The target was the bacterial lipoprotein LPP20, or possibly one domain of it, and the binder was a helical miniprotein of 71 residues.

Target sequence: MKKLLVVLCTVILLYGCASSPEKGTVSKDGEIDREWVEQGITNNFIFARGMGAADQKLENKTQKMATSRNSAIVNAQYNMLSVIKGVNLEGGITVEKAIETDSVLATSINAAIKGAQVVRSEWTADDGCVIILRLSKKALKEMGLKVVGEK

Starting binder: QFDEIMREFQEIMVNAPNPADAIAQLRALIRRLEEEQEEIRRRRGEPGANVELIIAEILIDGFREVVRQLQ

Modelled complex:
Amino acid sequence: MKKLLVVLCTVILLYGCASSPEKGTVSKDGEIDREWVEQGITNNFIFARGMGAADQKLENKTQKMATSRNSAIVNAQYNMLSVIKGVNLEGGITVEKAIETDSVLATSINAAIKGAQVVRSEWTADDGCVIILRLSKKALKEMGLKVVGEK
Amino acid sequence: QFDEIMREFQEIMVNAPNPADAIAQLRALIRRLEEEQEEIRRRRGEPGANVELIIAEILIDGFREVVRQLQ
Repeated sequence: MKKLLVVLCTVILLYGCASSPEKGTVSKDGEIDREWVEQGITNNFIFARGMGAADQKLENKTQKMATSRNSAIVNAQYNMLSVIKGVNLEGGITVEKAIETDSVLATSINAAIKGAQVVRSEWTADDGCVIILRLSKKALKEMGLKVVGEK
Repeated sequence: QFDEIMREFQEIMVNAPNPADAIAQLRALIRRLEEEQEEIRRRRGEPGANVELIIAEILIDGFREVVRQLQ
């Protein structure tokens, strides 16, 4: 029990050290990637997936990987808005409905999406990139949103 | 249509014959987005306008960063 708890905490610190590695290698934690790689909402987080293709005519591999990653980030941010706007709030409305009359809220959501964490980057053999973007539901609550199922 | 714009972006990245052509096509796409953004601002207060403004800003900022990386 105590040794298992210490090992679990050590593993969490190694993997949960603020962000996922961005060194261009495939994630070794396939279970988490497989189960959370699709877009969706969990108890604590909102996830979006993004894909960016590499231009095969670029000669510089670092430039190919950087541009495909940036393309994937744009795609993930676009997809994340689709997930966020469908979030249910108390009172039977969605975030999309709340935004319609509240431009300050819209600005805050935009900032939250731009600040969302890249928790995985994976390059394909042709230097395309897939990324997973994560946003804490706590960020939505800090904007004053009363998300269904939250305290 | 932002889904169409996102598809056009991906097609530019895959199919452009060289970086200069990709930059030119991306800049044209950004100008279309800036024109749409201005039109959406004129519709502020209408249903959907605030969501569309978020999308337009995400895409414009993202595409500009890709242009910078290609340079």

The site was mostly helical. Binder helix 1 lay against target Ser71, Val74, Asn75 and Tyr78. Binder helix 3 ran from target Leu81, Ile99 and Ala106, past Asn110 and Lys114, to Asn70, Thr67 and Gln63. Target loop residues Ala53 to Leu58 bordered that end. All structures and binding changes here were computed from modelled interfaces, and none was measured.

## Trial 1: L59M and Q69L

With L59M and Q69L in helix 3, the binder was predicted to bind better, and it became the working design. Met59 rested against target Tyr78 as leucine had. Gln69 had only grazed the target, whereas Leu69 settled against target Thr67 and Asn70 and hydrogen-bonded through its backbone to Gln63. Binder Gln10 also gained a hydrogen bond to the target Ala53 backbone. The closer fit at 69 may have helped, but this trial could not separate the changes.

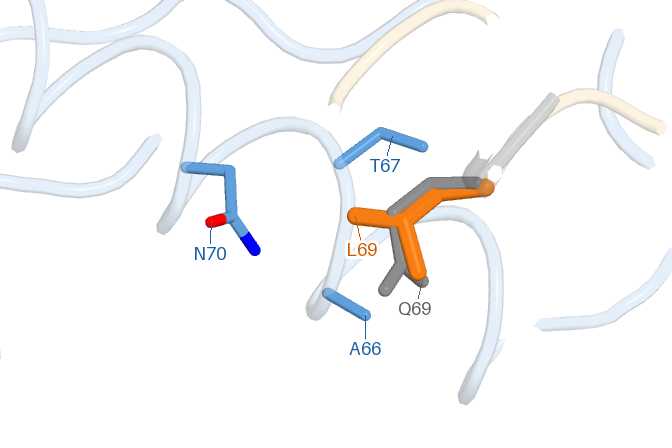
Q69L beside target Ala66, Thr67 and Asn70, with the old side chain gray, the new one orange and target residues blue. Here and below, any dashes link polar atoms that lie close in one sampled model; a bond that most other predictions lack is treated as absent in the text.

## Trial 2: D3L and M6H

D3L and M6H in helix 1 made predicted affinity much lower and were dropped. Leu3 still touched target Tyr78 but lacked the hydrogen bonds of Asp3. Met6 had spanned target Val74, Asn75 and Tyr78, while the more polar, less flexible His6 kept only Asn75. Binder Phe2 lost Tyr78 too, suggesting a loosened hold around that ring.

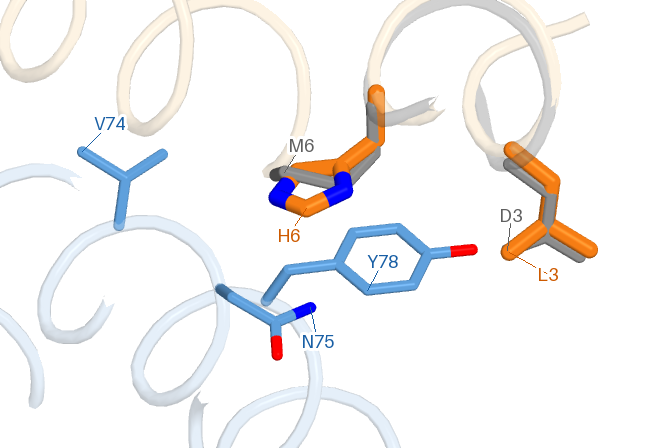
M6H and D3L with target Val74, Asn75 and Tyr78.

## Trial 3: N18G and P19A

N18G in the loop before helix 2 and P19A at its start were together expected to help, and both joined the working design. Gly18, like asparagine, only skimmed the target loop, and Ala19 gave up most of proline's contact with target Leu58. However, binder Met13 gained a backbone-to-backbone hydrogen bond with target Asp55. A more flexible turn may have let this stretch settle against the target.

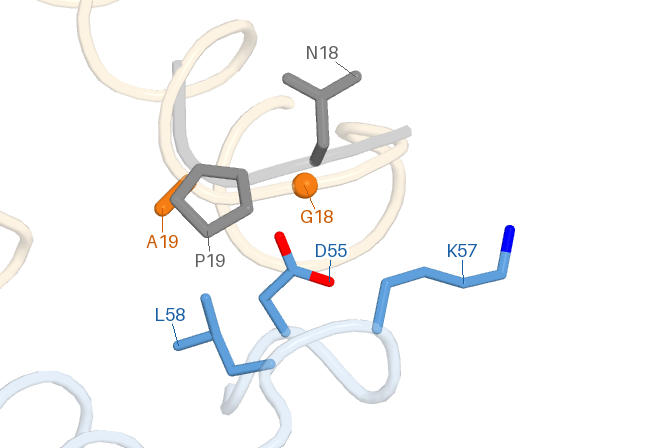
P19A and N18G near target Asp55, Lys57 and Leu58.

## Trial 4: Q10T

Q10T in helix 1 left predicted affinity about level and was not kept. Gln10 had hydrogen-bonded to the backbone of target Met51 and Ala53, while the shorter threonine just brushed Ala53. Those bonds apparently contributed little.

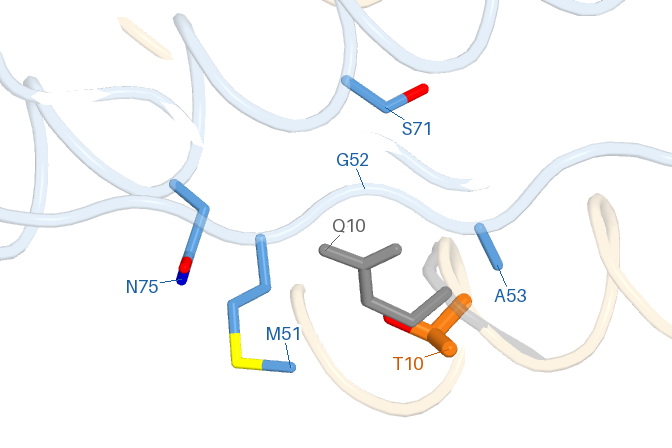
Q10T with target Met51, Gly52, Ala53, Ser71 and Asn75.

## Trial 5: M13K and P47Q

The binder carrying M13K in helix 1 and P47Q in the loop before helix 3 was predicted to bind worse, so it was set aside. Lys13 touched target Ala53 and Asp55 and hydrogen-bonded to Ser71, but the backbone bond to Asp55 disappeared. Position 47 stayed marginal. Binder Gly48 gained a backbone bond to target Glu100, while binder Asn50 and Leu69 lost packing with target Ile99 and Ala66, respectively. The losses seemed to outweigh the gains, though either change could have been responsible.

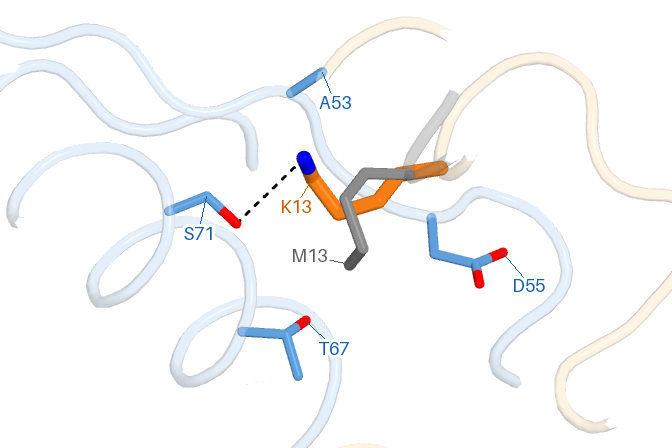
M13K with target Ala53, Asp55, Thr67 and Ser71.

## Trial 6: E57Q

Predicted affinity was lower with E57Q in helix 3, and glutamate stayed. Glu57 had formed a salt bridge with target Lys114 and a hydrogen bond with Asn110. Glutamine, similar in size but neutral, lost both, which suggested that the negative charge mattered.

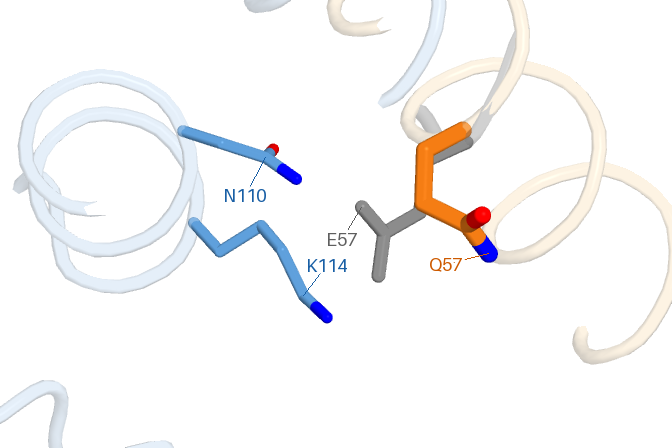
E57Q beside target Asn110 and Lys114.

## Trial 7: Q10E

Q10E was expected to make little difference and was not adopted. Glutamate's carboxylate cannot donate hydrogen bonds as glutamine's amide does. The bonds to target Met51 and Ala53 vanished, leaving a faint contact with Asn75. As with threonine, position 10 appeared tolerant.

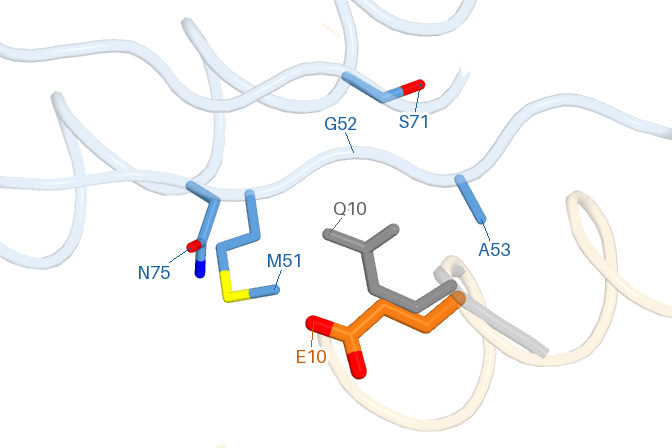
Q10E with target Met51, Gly52, Ala53, Ser71 and Asn75.

## Trial 8: M6Q and I54P

Combining M6Q in helix 1 with I54P in helix 3 was expected to hurt badly, and neither was kept. Gln6 hydrogen-bonded to target Asn75 and retained Tyr78 but lost Val74. Pro54 kept target Ala106 and Asn110 but no longer reached Leu81 or Ile109, and proline also tends to distort helices. New contacts with target Ala53 and Glu100 did not compensate. Both changes removed hydrophobic contact, so either could have contributed.

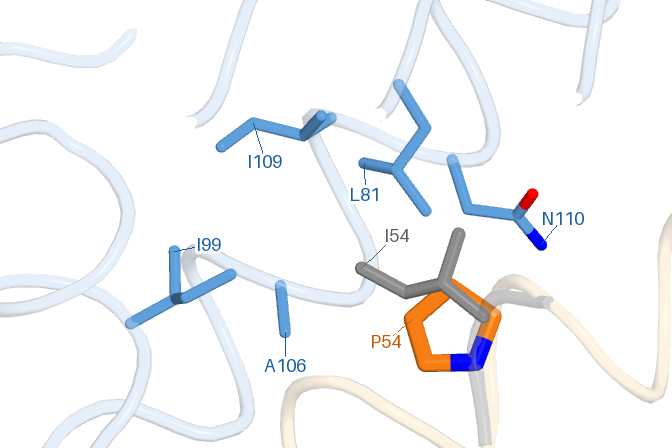
I54P among target Leu81, Ile99, Ala106, Ile109 and Asn110.

## Trial 9: D61V

With D61V in helix 3, predicted binding was essentially unchanged, and the working design stood. Asp61 had formed a salt bridge with target Lys114, while valine made no stable contact. Binder Glu57 kept its own bridge but traded its hydrogen bond to target Asn110 for simple packing. Of the two acidic residues, Glu57 therefore seemed the more important partner for the lysine.

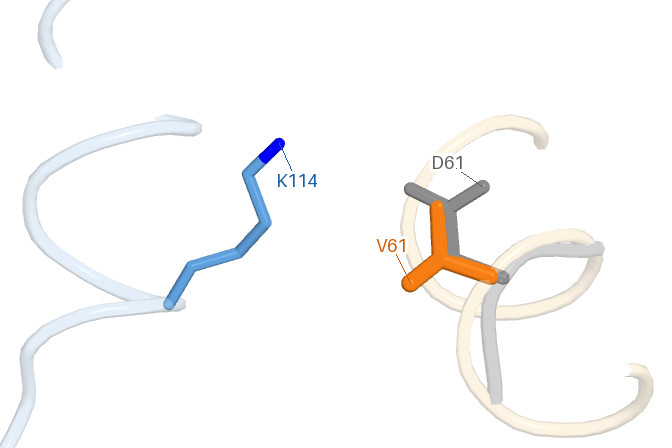
D61V near target Lys114.

## Trial 10: I54Q

I54Q alone was predicted to bind far worse and was discarded. Gln54 gained a hydrogen bond to target Asn110 but, like proline, lost Leu81 and Ile109. A polar amide was probably a poor match for this hydrophobic pocket, despite contacts gained elsewhere with target Ala53 and Glu100.

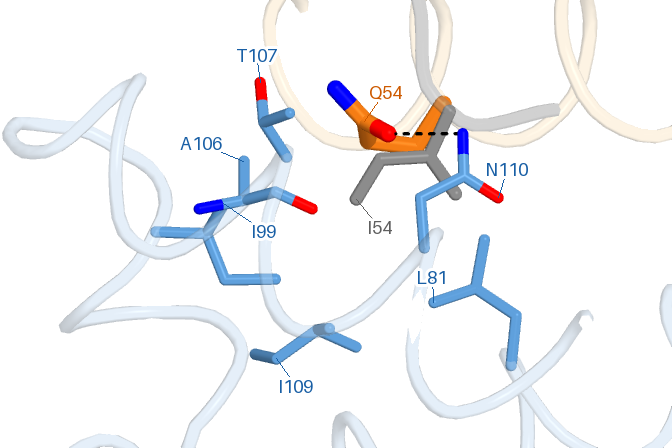
I54Q among target Leu81, Ile99, Ala106, Ile109 and Asn110.

## Trial 11: V66I and L69Q

V66I and the reversion L69Q, both in helix 3, lowered predicted affinity and were not carried forward. Ile66 extended valine's contact with target Asn70 to Thr67 and Ser71. Gln69 hydrogen-bonded to Asn70 but lost leucine's contact with Thr67, and binder Gln10 lost its bond to target Ala53. The result was consistent with a preference for Leu69, although Ile66 might also have been unfavorable.

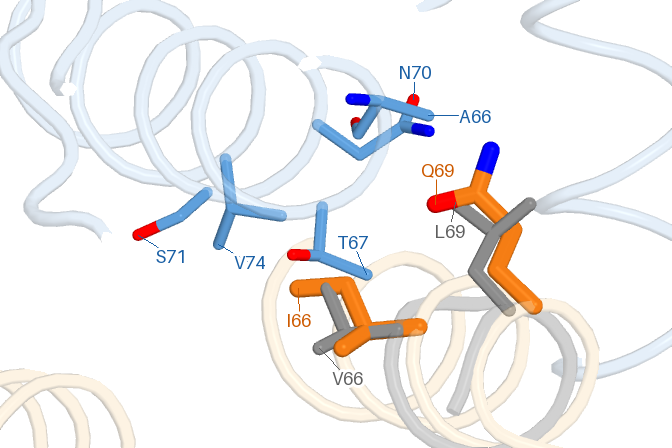
L69Q and V66I with target Ala66, Thr67, Asn70, Ser71 and Val74.

## Trial 12: G62M

Predicted affinity was far lower with G62M in helix 3, so glycine remained. Gly62 had sat lightly against target Val74, and methionine pressed into Val74, Gln77 and Tyr78. Despite some new packing along helix 1, binder Met13 lost its backbone bond to target Asp55, and binder Ile54 lost target Leu81. The bulky side chain probably wedged the binder out of position.

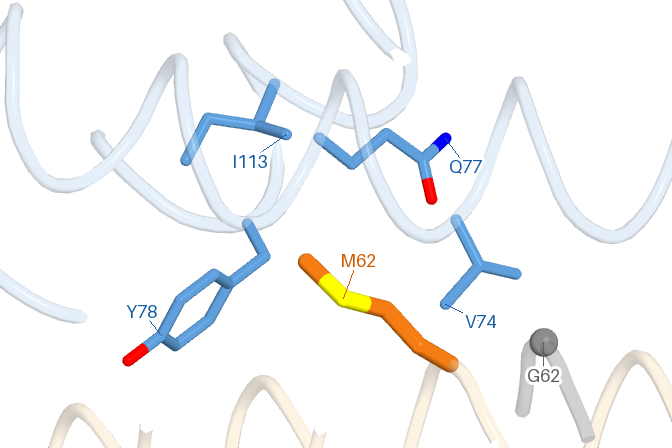
G62M facing target Val74, Gln77, Tyr78 and Ile113.

## Trial 13: F63M

F63M in helix 3 was predicted to bind about as well as the working design and was not retained. Methionine gave up most of phenylalanine's contact with target Val74. Binder Phe9 picked up that contact and binder Gln10 hydrogen-bonded to target Ser71, perhaps offsetting the loss.

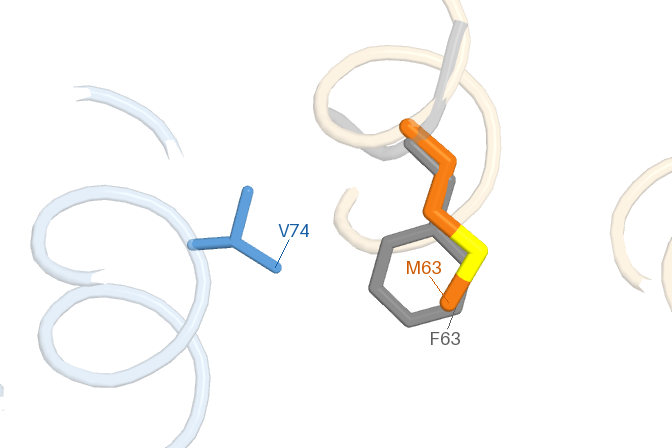
F63M beside target Val74.

## Trial 14: A19M and N50L

A19M in helix 2 and N50L in helix 3 were together expected to hurt greatly, and both were dropped. Met19 restored packing with target Leu58. Leu50 touched target Ile99, Ser103 and Ala106 as asparagine had, but could not hydrogen-bond to the Ile99 backbone. Losing that bond or crowding the turn at 19 might have been costly, though the contacts did not clearly explain so large a drop.

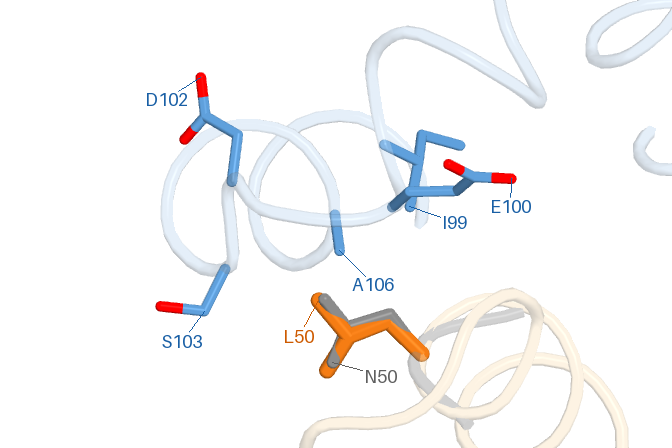
N50L with target Ile99, Glu100, Asp102, Ser103 and Ala106.

## Trial 15: V66N

Predicted affinity was higher with V66N in helix 3, and the change entered the working design. Valine had simply leaned on target Asn70. Asn66 hydrogen-bonded to Asn70 and Ser71 and also touched Thr67. Binder Gly62 gained a backbone bond to target Asn70, and binder Met13 and Val14 met target Thr67 and Ala53, respectively, although Gln10 lost its Ala53 bond. An amide that both donates and accepts hydrogen bonds likely suited this polar patch better than valine or isoleucine.

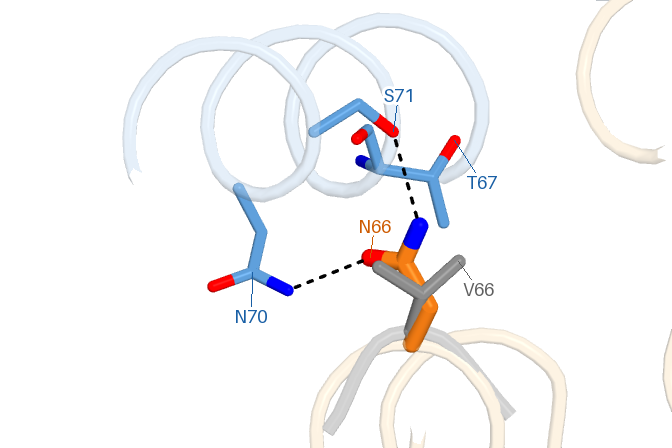
V66N with target Thr67, Asn70 and Ser71.

## Trial 16: D3E and I54V

D3E in helix 1 and I54V in helix 3 had no clear effect on predicted binding and were not kept. Glu3 retained the backbone hydrogen bond to target Tyr78 but lost the side-chain one. Val54 preserved isoleucine's contacts with target Leu81, Ala106 and Asn110. Unlike proline or glutamine, valine still reached Leu81, which may explain why it was tolerated.

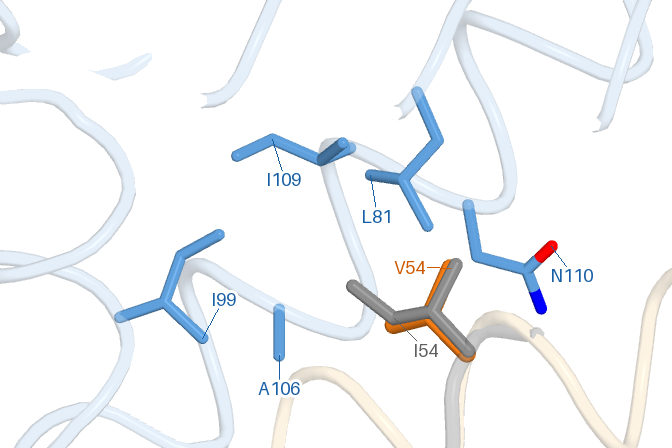
I54V among target Leu81, Ile99, Ala106, Ile109 and Asn110.

## Trial 17: N15Q and L70F

Predicted affinity held steady with N15Q in helix 1 and L70F in helix 3, so the working design stayed as it was. Asn15 had hardly met target Asp55, while Gln15 made a backbone hydrogen bond to target Lys57. Phe70 reproduced leucine's contacts with target Leu58, Gln63 and Thr67. Neither the new bond nor the larger ring brought an evident benefit.

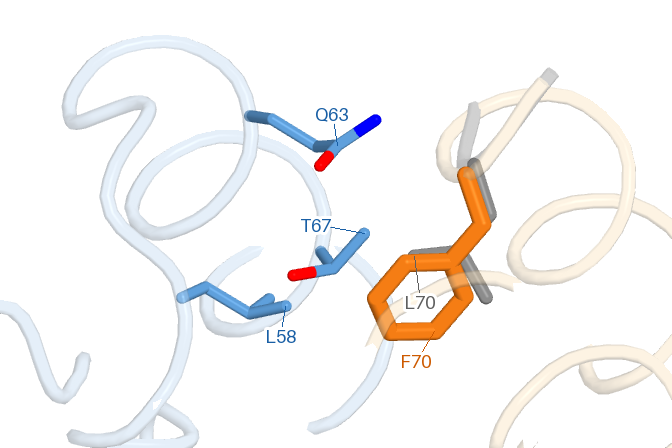
L70F with target Leu58, Gln63 and Thr67.

## The resulting design

The best design came from trial 15 and carried N18G, P19A, L59M, V66N and Q69L. It was predicted to bind far better than the starting binder, with a confidently modelled interface.

Final binder: QFDEIMREFQEIMVNAPGAADAIAQLRALIRRLEEEQEEIRRRRGEPGANVELIIAEIMIDGFRENVRLLQ

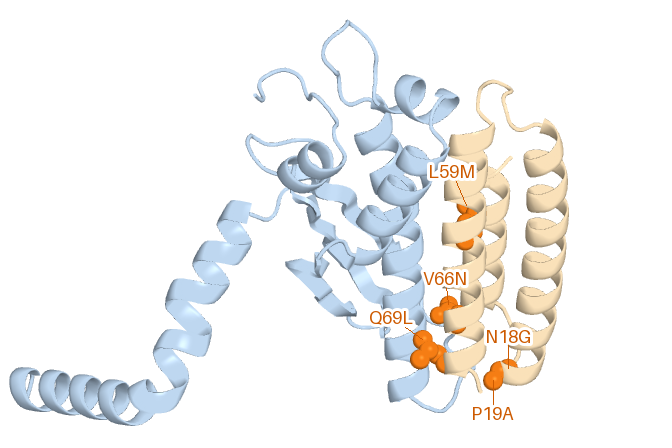
The whole final complex, with the target pale blue, the binder pale orange and side chains that differ from the start as orange spheres.

## What the target wants

Along binder helix 3, the predictions favored a branched hydrophobic residue at 54 that reached target Leu81, and a negative charge at 57 for target Lys114. They also favored glycine at 62, where the helices approached closely, and asparagine at 66 for target Asn70 and Ser71.

Other preferences were less certain because they rested on paired changes. These were Asp3 and Met6 around target Tyr78, Asn50 at the target Ile99 backbone, and Leu69 against target Thr67. Small residues at 18 and 19 were also favored, along with Met13 and its backbone bond to target Asp55. Binder positions 10, 61, 63 and 70 tolerated the replacements tried.

The predictions argued against glutamine or proline at 54, a neutral residue at 57, bulk at 62 and loosening the contacts around target Tyr78. Extra contacts did not reliably raise predicted affinity, particularly when they came at the expense of existing ones.